# Charge and fit in a nanobody interface with ribosomal protein uL24

The target was uL24, a protein of the large ribosomal subunit from Buchnera aphidicola subsp. Cinara cedri.

Target sequence: MSYKIRSNDLVIVLTGKDKGKVGIVKKIYRSNNTVIVEGINIVKKHQKSIPEKQQSGGIISKELPIHISNVSIFNKKLKKSDKVEFFWHLGKKKRRFKSNKELIQ

The binder was a nanobody (VHH) of 121 residues.

Starting sequence: EVQLVESGGGLVQPGGSLRLSCAASGFTFRRYSMGWFRQAPGQEREFVAAISSSGGYTDYSDSAEGRFTISRDNAKNTVYLQMNSLKPEDTGVYFCARYKEFGYIENVDVWGQGTQVTVSS

This is the structural model for those sequences.
Amino acid sequence: MSYKIRSNDLVIVLTGKDKGKVGIVKKIYRSNNTVIVEGINIVKKHQKSIPEKQQSGGIISKELPIHISNVSIFNKKLKKSDKVEFFWHLGKKKRRFKSNKELIQ
Amino acid sequence: EVQLVESGGGLVQPGGSLRLSCAASGFTFRRYSMGWFRQAPGQEREFVAAISSSGGYTDYSDSAEGRFTISRDNAKNTVYLQMNSLKPEDTGVYFCARYKEFGYIENVDVWGQGTQVTVSS
């Protein structure tokens, strides 16, 4: 069964501290229905200095998974959140934006 | 204080190039999508280009696509606009913008003061 949201899709965050931000889906974890979205759900972690590796300490940023229900496909042409529709073309199941019926690559 | 300061504008001949810079301060730059807009005298501010917070997604107006490149350096808190093959119709004041929410101009919550670009034959 195909997910409506796939890796490399442009999505917009629907809720929480990152509401209204867009990003590219980096990874999908099907086992728990979560996704990593570039630039989204960033947490800061204190990292100790490691002189042997020439690594200075400090605060680093890391993207954590968010539930897939908290994102929506972003329609580039309409510049808003949209929904995914499946349709059949030449025997293959494809995705399109619900609002303007344009193909999602 | 949140600030966006543009630079790099100037006078250039048609076909020339300019690189605009926008230095951001007073906020966590890497968390925000950014854009460039421009305004000719007597006209409304128009969209030129936008870039997502990570830099992984870019969007361009029809007039900019193929000629302009938006980029960002999150370590330097700076967004850039490389403008090639400039035309007289590109003349205007170019504004750096921070999006509250990615989308239309109504979703911009911080503007720079602008930098003048003049393309004259």
């Amino acid at each position: 069964m195909s997910y409506k949201i796939r890796s490399n899709d442009l999505v917009i965050v629907l809720t929480g501290k990152d509401k209204g931000k867009v990003g590219i889906v980096k990874k999908i974890y099907r086992s728990n229905n979560t996704v990593i979205v570039e630039g989204i759900n960033i947490v800061k972690k204190h990292q100790k200095s490691i002189p042997e590796k020439q690594q200075s300490g400090g605060i680093i940023s890391k993207e954590l998974p968010i539930h897939i229900s908290n994102v929506s496909i972003f329609n580039k042409k309409l510049k808003k959140s949209d929904k995914v529709e499946f349709f059949w073309h030449l025997g293959k199941k494809k995705r399109r934006f619900k609002s303007n019926k344009e193909l999602i690559q | 204080e949140v600030q966006l300061v543009e630079s790099g504008g100037g006078l250039v001949q048609p076909g020339g190039s300019l690189r605009l810079s926008c230095a951001a301060s007073g906020f966590t730059f890497r968390r925000y999508s950014m854009g460039w807009f421009r305004q000719a005298p007597g006209q409304e501010r128009e969209f030129v280009a936008a870039i997502s917070s990570s830099g992984g997604y870019t969007d361009y107006s029809d007039s900019a696509e193929g000629r302009f490149t938006i980029s960002r350096d999150n370590a330097k808190n700076t967004v850039y606009l490389q403008m090639n093959s400039l035309k007289p119709e590109d003349t205007g004041v170019y504004f750096c913008a921070r999006y509250k929410e990615f989308g239309y101009i109504e979703n911009v919550d911080v503007w720079g003061q602008g930098t003048q670009v003049t393309v004259s034959s």

The site on the target comprised the strand residues Leu10, Ile12, Gly20, Lys21, Val22, Phe74 and Lys79, together with the loop residues Glu38, Gly39 and Lys76. Numbering runs sequentially along each chain and follows no antibody scheme. All structures and outcomes described here were computed rather than measured. Each variant was made from the running best, initially the starting design, and compared with it.

## 1. R30Y+R31D

Introduced into the starting design, R30Y+R31D boosted predicted binding. Both CDR1 arginines had lain near positive charges on the target: Arg30 near Lys44, and Arg31 near Lys17 and Lys21. Arg30 had also formed a hydrogen bond to target Ser61, and Arg31 a backbone hydrogen bond to Lys21.

Tyr30 made no lasting contact, whereas Asp31 rested against Lys21 and formed a salt bridge with it. Relief of repulsion and the new ion pair probably outweighed the lost hydrogen bonds, although the two substitutions were not separated. This variant became the running best.

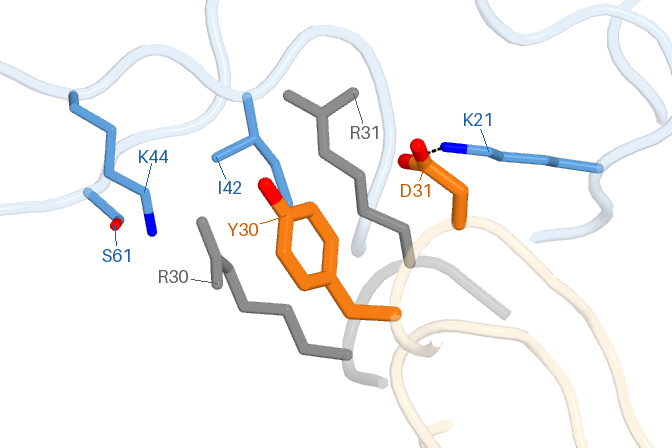
R30Y and R31D are shown with old side chains in gray, new ones in orange, and target Lys21, Ile42, Lys44 and Ser61 in blue. Throughout, dashed lines are the polar contacts of just the one model drawn; a bond that most other predictions lack is treated as absent in the text.

## 2. D31R+Y104S+D109A

The predicted affinity of the D31R+Y104S+D109A variant increased. The restored Arg31 gave up the salt bridge and only grazed target Lys21. In CDR3, Tyr104 had lain against target Leu78 and Lys79 and hydrogen-bonded to the Leu78 backbone, while the smaller Ser104 scarcely reached either residue. Binder position 109 had no stable contact as aspartate or alanine.

These contact losses did not explain the gain. All three substitutions were carried forward.

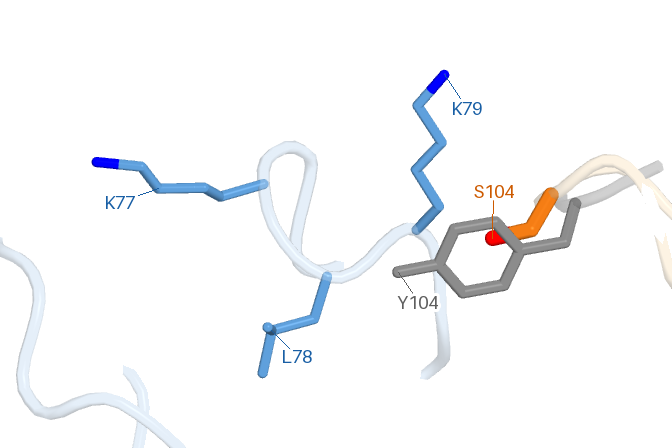
Y104S is shown beside target Lys77, Leu78 and Lys79.

## 3. R31W+G103W

In the model, the R31W+G103W variant engaged the target far less strongly than the running best did. Binder Arg31 had made only glancing contact with target Lys21, as had Gly103 of CDR3 with target Phe74 and Lys79. With both tryptophans present, the binder could not be placed reliably. The large indole rings may have lacked room, but neither could be blamed alone, and neither was kept.

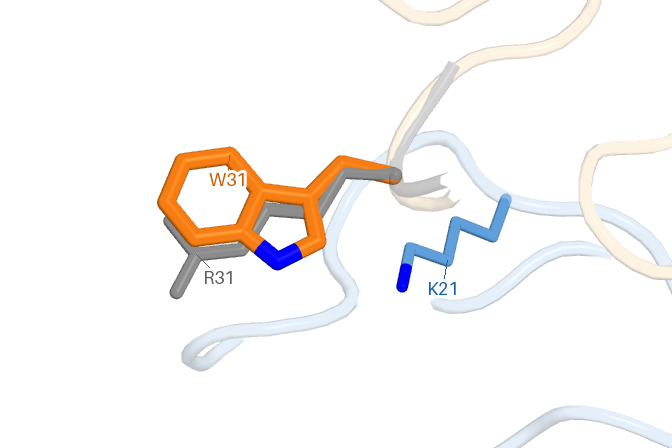
R31W is shown near target Lys21, with the variant laid onto the earlier design's pose.

## 4. S52T

According to the model, S52T lowered affinity sharply. Ser52 in CDR2 had only brushed target Val22. Threonine, which adds a methyl group, sat against that valine, and binder Ser54 gained contact with target Glu38. The added contacts did not account for the loss, although a branched side chain may have disturbed the seating of the loop. Serine was retained.

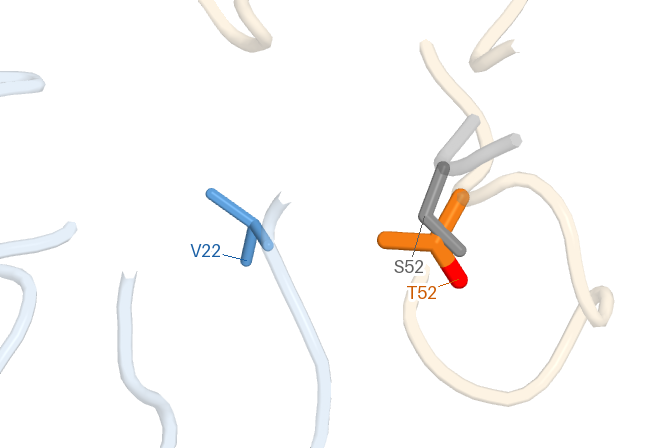
S52T is shown beside target Val22.

## 5. G103Y

The calculations indicated that G103Y greatly diminished binding. Binder Gly103 had lain at the edge of target Phe74 and Lys79, and with tyrosine in its place no dependable complex emerged. Glycine takes up minimal space and permits backbone angles that other residues resist, and CDR3 may have needed either property. The running best stood.

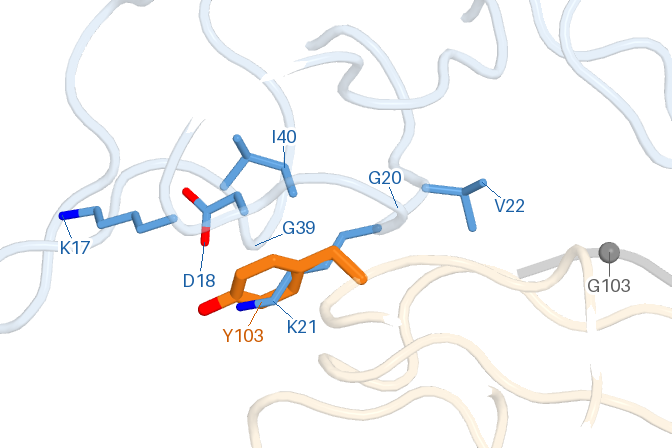
G103Y is overlaid on the earlier design's pose, with target residues including Lys17, Gly20, Lys21 and Val22.

## 6. G103D

Swapped into the running best, G103D severely impaired predicted binding. An acid might have been expected to suit target Lys79, which the glycine had lightly touched, but the model found no well-defined binding mode. Since a small charged residue fared poorly, as the large aromatic had, the constraint seemed to be one of space or backbone shape. Glycine stayed.

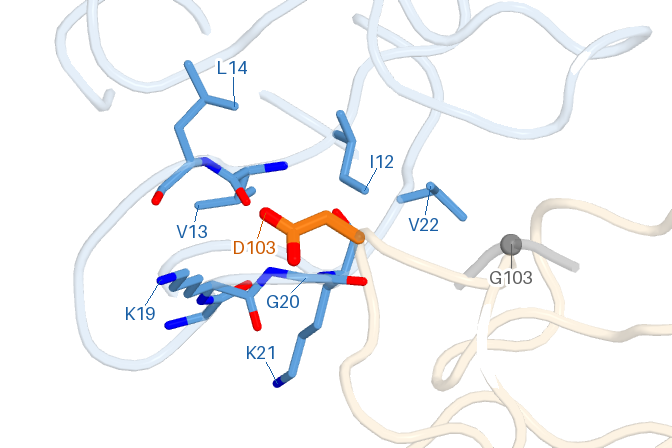
G103D is overlaid on the earlier design's pose, with target Ile12 to Leu14 and Asp18 to Val22.

## 7. E101T+F102L+G103Y

The computed affinity of the E101T+F102L+G103Y variant decreased steeply. In CDR3 of the running best, Glu101 lay against target Gly20. Phe102 formed a backbone-to-backbone hydrogen bond with that glycine and nestled against target Val22 and Phe74.

The variant's placement was too uncertain to assign new contacts. Because G103Y alone had caused a large loss, little could be learned about the other two substitutions, and none was kept.

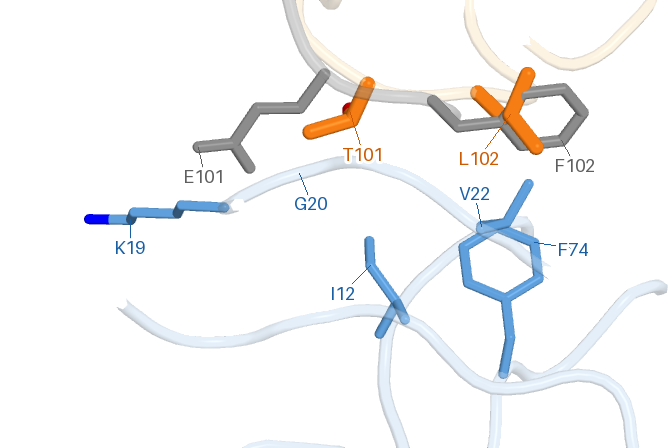
E101T and F102L are overlaid on the earlier design's pose, with target Ile12, Lys19, Gly20, Val22 and Phe74.

## 8. G103I

The G103I variant was predicted to engage the target much less strongly than the running best did. The glycine's light contact with target Phe74 and Lys79 gave way to a complex with no settled geometry, and the variant was set aside. Aromatic, acidic and aliphatic replacements had now each fared badly alone, suggesting that the value of binder Gly103 lay in its lack of a side chain.

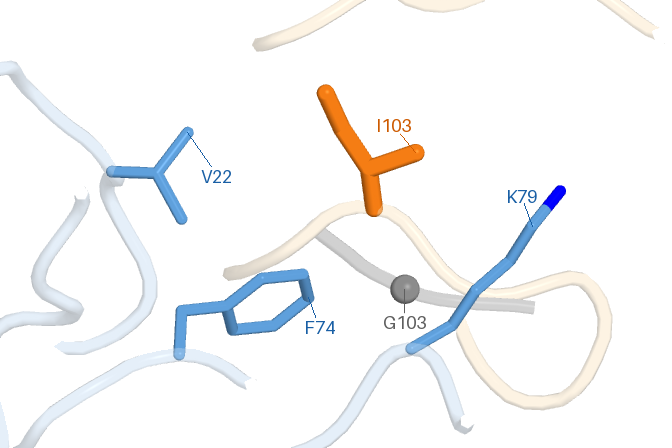
G103I is overlaid on the earlier design's pose, with target Val22, Phe74 and Lys79.

## 9. S52I+E101H+G103Y

Per the model, S52I+E101H+G103Y lowered affinity by a wide margin. Binder Glu101 had rested on target Gly20, while Ser52 skimmed target Val22 and Gly103 skimmed Phe74 and Lys79. No trustworthy arrangement was obtained for the variant, which was not kept. G103Y could have sufficed for the loss, although isoleucine also repeated the branching of threonine at position 52.

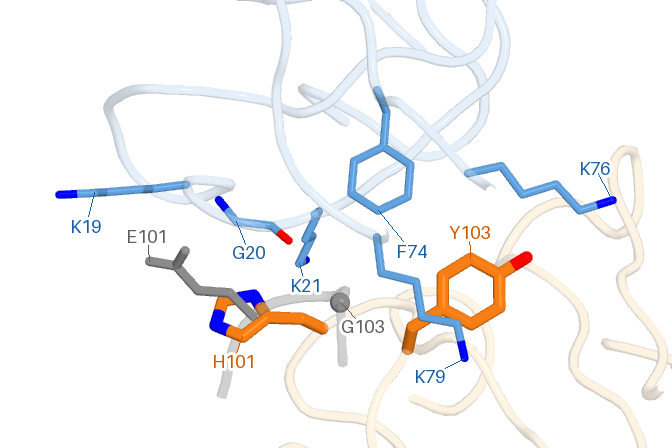
E101H and G103Y are shown with target Lys19, Gly20, Lys21, Phe74, Lys76 and Lys79.

## 10. S54T+E101Y

The model indicated that S54T+E101Y strongly diminished binding. Ser54 in CDR2 had hardly reached target Glu38 and Gly39, whereas Thr54 lay against Glu38 and hydrogen-bonded to it. Binder Tyr101 preserved the contact with target Gly20 and extended it to Lys19.

The richer contacts did not explain the outcome. Removing a negative charge near a lysine-rich stretch of the target may have been costly, but that effect was not isolated. Both substitutions were dropped.

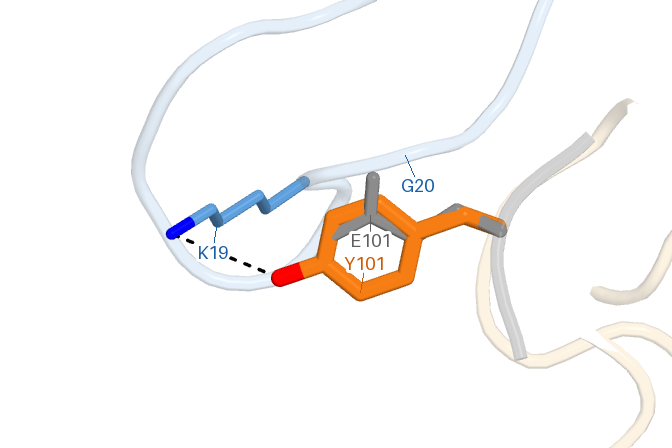
E101Y is shown beside target Lys19 and Gly20.

## 11. S53Y

Placed in the running best, S53Y greatly impaired modelled binding. Ser53 in CDR2 had made marginal contact with target Lys21. The tyrosine lay against target Lys21, Gly39 and Ile40 and hydrogen-bonded to the backbone of the latter two. Nothing in these contacts accounted for the loss, though fitting the ring may have carried a cost in strain or desolvation. Serine remained.

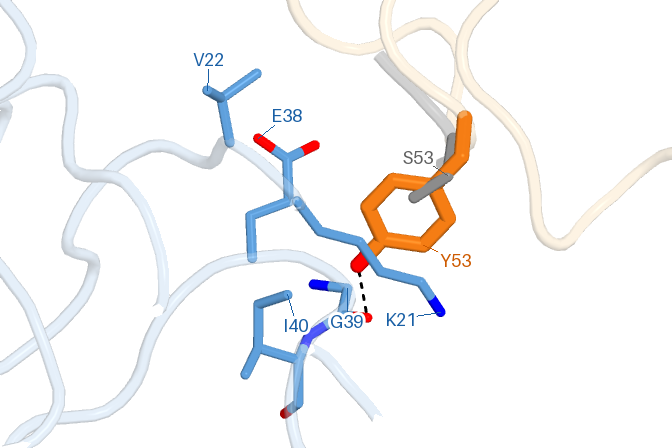
S53Y is shown with target Lys21, Val22, Glu38, Gly39 and Ile40.

## 12. R31D

The R31D variant's predicted affinity increased. Where binder Arg31 had merely grazed target Lys21, aspartate formed a salt bridge with it. This single substitution isolated the benefit at position 31, most plausibly that of facing a lysine with an opposite charge. It also suggested that variant 2 had gained through Y104S, D109A or both, despite the return of arginine. The R31D variant became the running best.

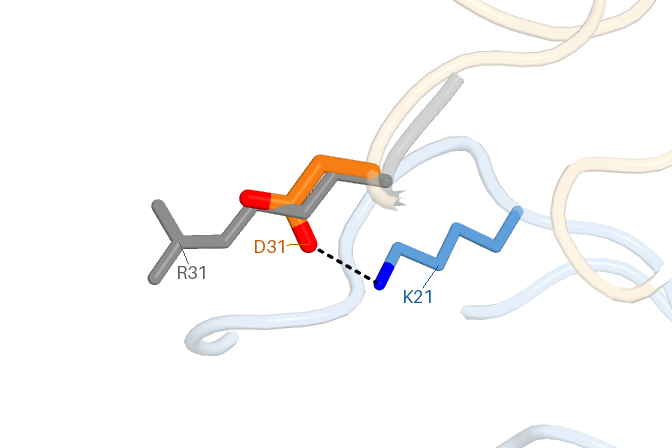
R31D is shown beside target Lys21.

## 13. Y57L

As modelled, the Y57L variant engaged the target far less strongly than the running best did. Tyr57 in CDR2 had rested against target Leu10 and Lys76, and with leucine the binder's position became uncertain. A tyrosine ring offers a broad, flat face to a leucine and to the aliphatic stem of a lysine. Hydrophobicity without that shape and reach was apparently insufficient, and tyrosine was kept.

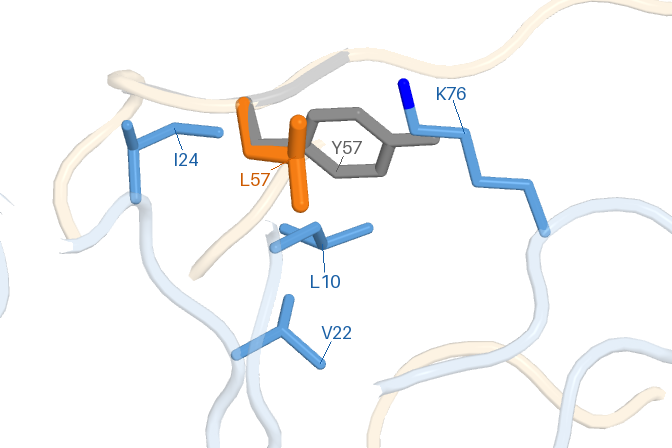
Y57L is overlaid on the earlier design's pose, with target Leu10, Val22, Ile24 and Lys76.

## 14. D31E+S54K+S104K

According to the model, D31E+S54K+S104K lowered affinity drastically. In the running best, Asp31 paired with target Lys21, Ser54 hydrogen-bonded to target Glu38, and Ser104 lay against target Lys79. The variant yielded no credible complex and was discarded. Extra lysines may have been unwelcome on so basic a surface, especially beside Lys79, but the three effects could not be separated.

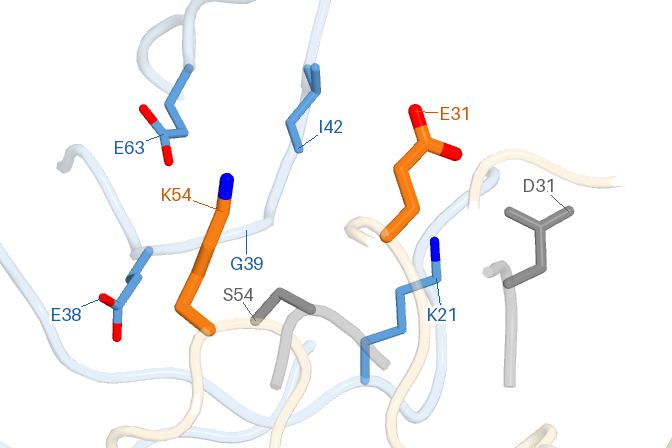
D31E and S54K are shown with target Lys21, Glu38, Gly39, Ile42 and Glu63.

## 15. D31T

The calculations indicated that D31T diminished binding. Neutral Thr31 could not form the salt bridge and scarcely met target Lys21. The hydrogen bond from binder Ser54 to target Glu38 also disappeared. The result supported a role for negative charge at position 31 and suggested that a change in CDR1 could affect the seating of CDR2. Aspartate was retained.

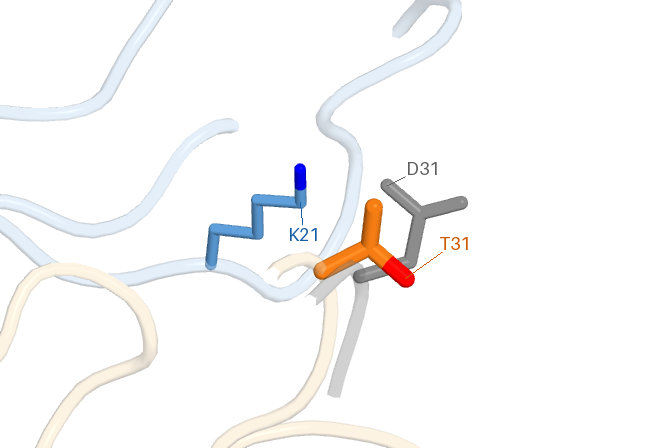
D31T is shown beside target Lys21.

## 16. Y57F+F102I+G103E

Introduced into the running best, Y57F+F102I+G103E severely impaired predicted binding. It removed the hydroxyl from the ring that met target Leu10 and Lys76, replaced the ring that met target Val22 and Phe74, and put a side chain at binder position 103. The model could not settle on a complex. Loss of the glycine was a likely contributor, leaving the effect of the other substitutions unknown, and none was carried forward.

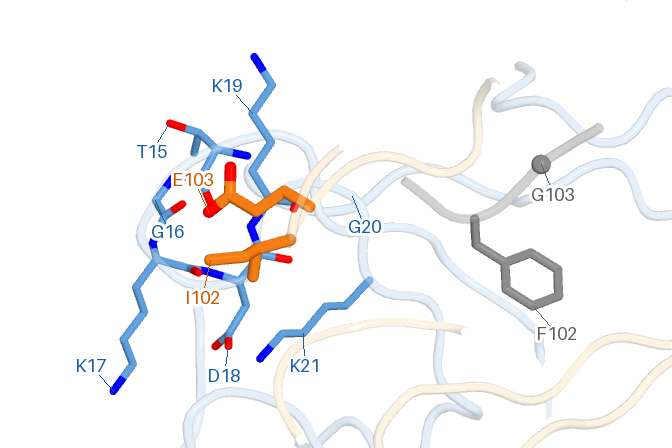
F102I and G103E are overlaid on the earlier design's pose, with target Thr15 to Lys21.

## 17. F102T

The computed affinity of the F102T variant decreased greatly. Binder Phe102 had combined a main-chain hydrogen bond to target Gly20 with nonpolar contact to Val22 and Phe74, and the threonine variant had no reliable bound arrangement. Threonine could in principle make the same backbone bond, so the loss pointed to the missing ring. The running best was unchanged.

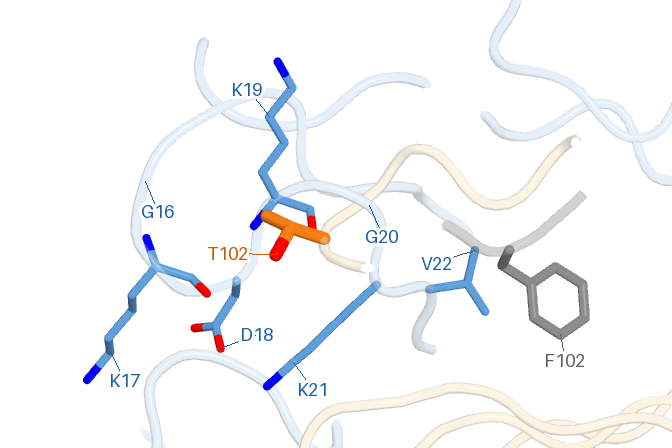
F102T is overlaid on the earlier design's pose, with target Gly16 to Val22.

## The final design and the target's preferences

The best design overall was variant 12, which differed from the start by R30Y+R31D+Y104S+D109A. Its predicted binding was far better than that of the starting design, and its interface was modelled with confidence.

Final sequence: EVQLVESGGGLVQPGGSLRLSCAASGFTFYDYSMGWFRQAPGQEREFVAAISSSGGYTDYSDSAEGRFTISRDNAKNTVYLQMNSLKPEDTGVYFCARYKEFGSIENVAVWGQGTQVTVSS

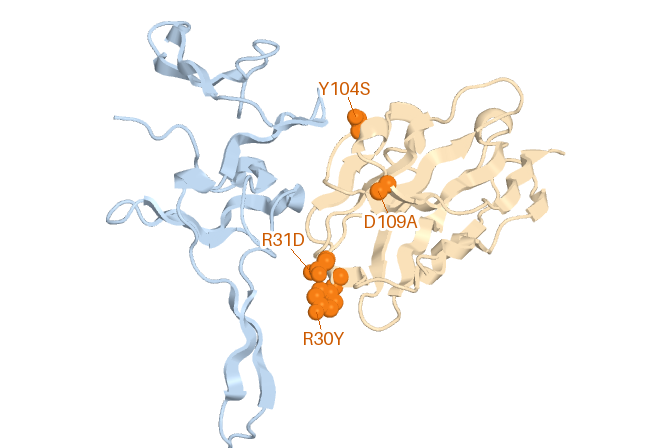
The whole final complex is shown with the target in pale blue, the binder in pale orange, and the side chains that differ from the start as orange spheres.

The predictions favored a binder that set aromatic rings on the target's nonpolar patches and acids beside its lysines. Binder Phe102 covered target Val22 and Phe74 while bonding to the Gly20 backbone, and binder Tyr57 covered target Leu10 and Lys76. Salt bridges joined binder Asp31 to target Lys21 and binder Asp59 to target Lys79. That lysine also met the binder's Ser104 and framework Phe47, although positions 47 and 59 were never varied. Binder Glu101 against target Gly20 and the hydrogen bond from binder Ser54 to target Glu38 completed the interface.

Around these contacts, the predictions favored small binder residues, namely glycine at 103 and serine at 52 and 53. They disfavored enlarging those residues, replacing the rings at 57 and 102 with smaller nonaromatic side chains, and exchanging the aspartate at 31 for arginine or threonine. Additional contacts were a poor guide on their own, since several variants that touched more of the target were predicted to bind it much less well.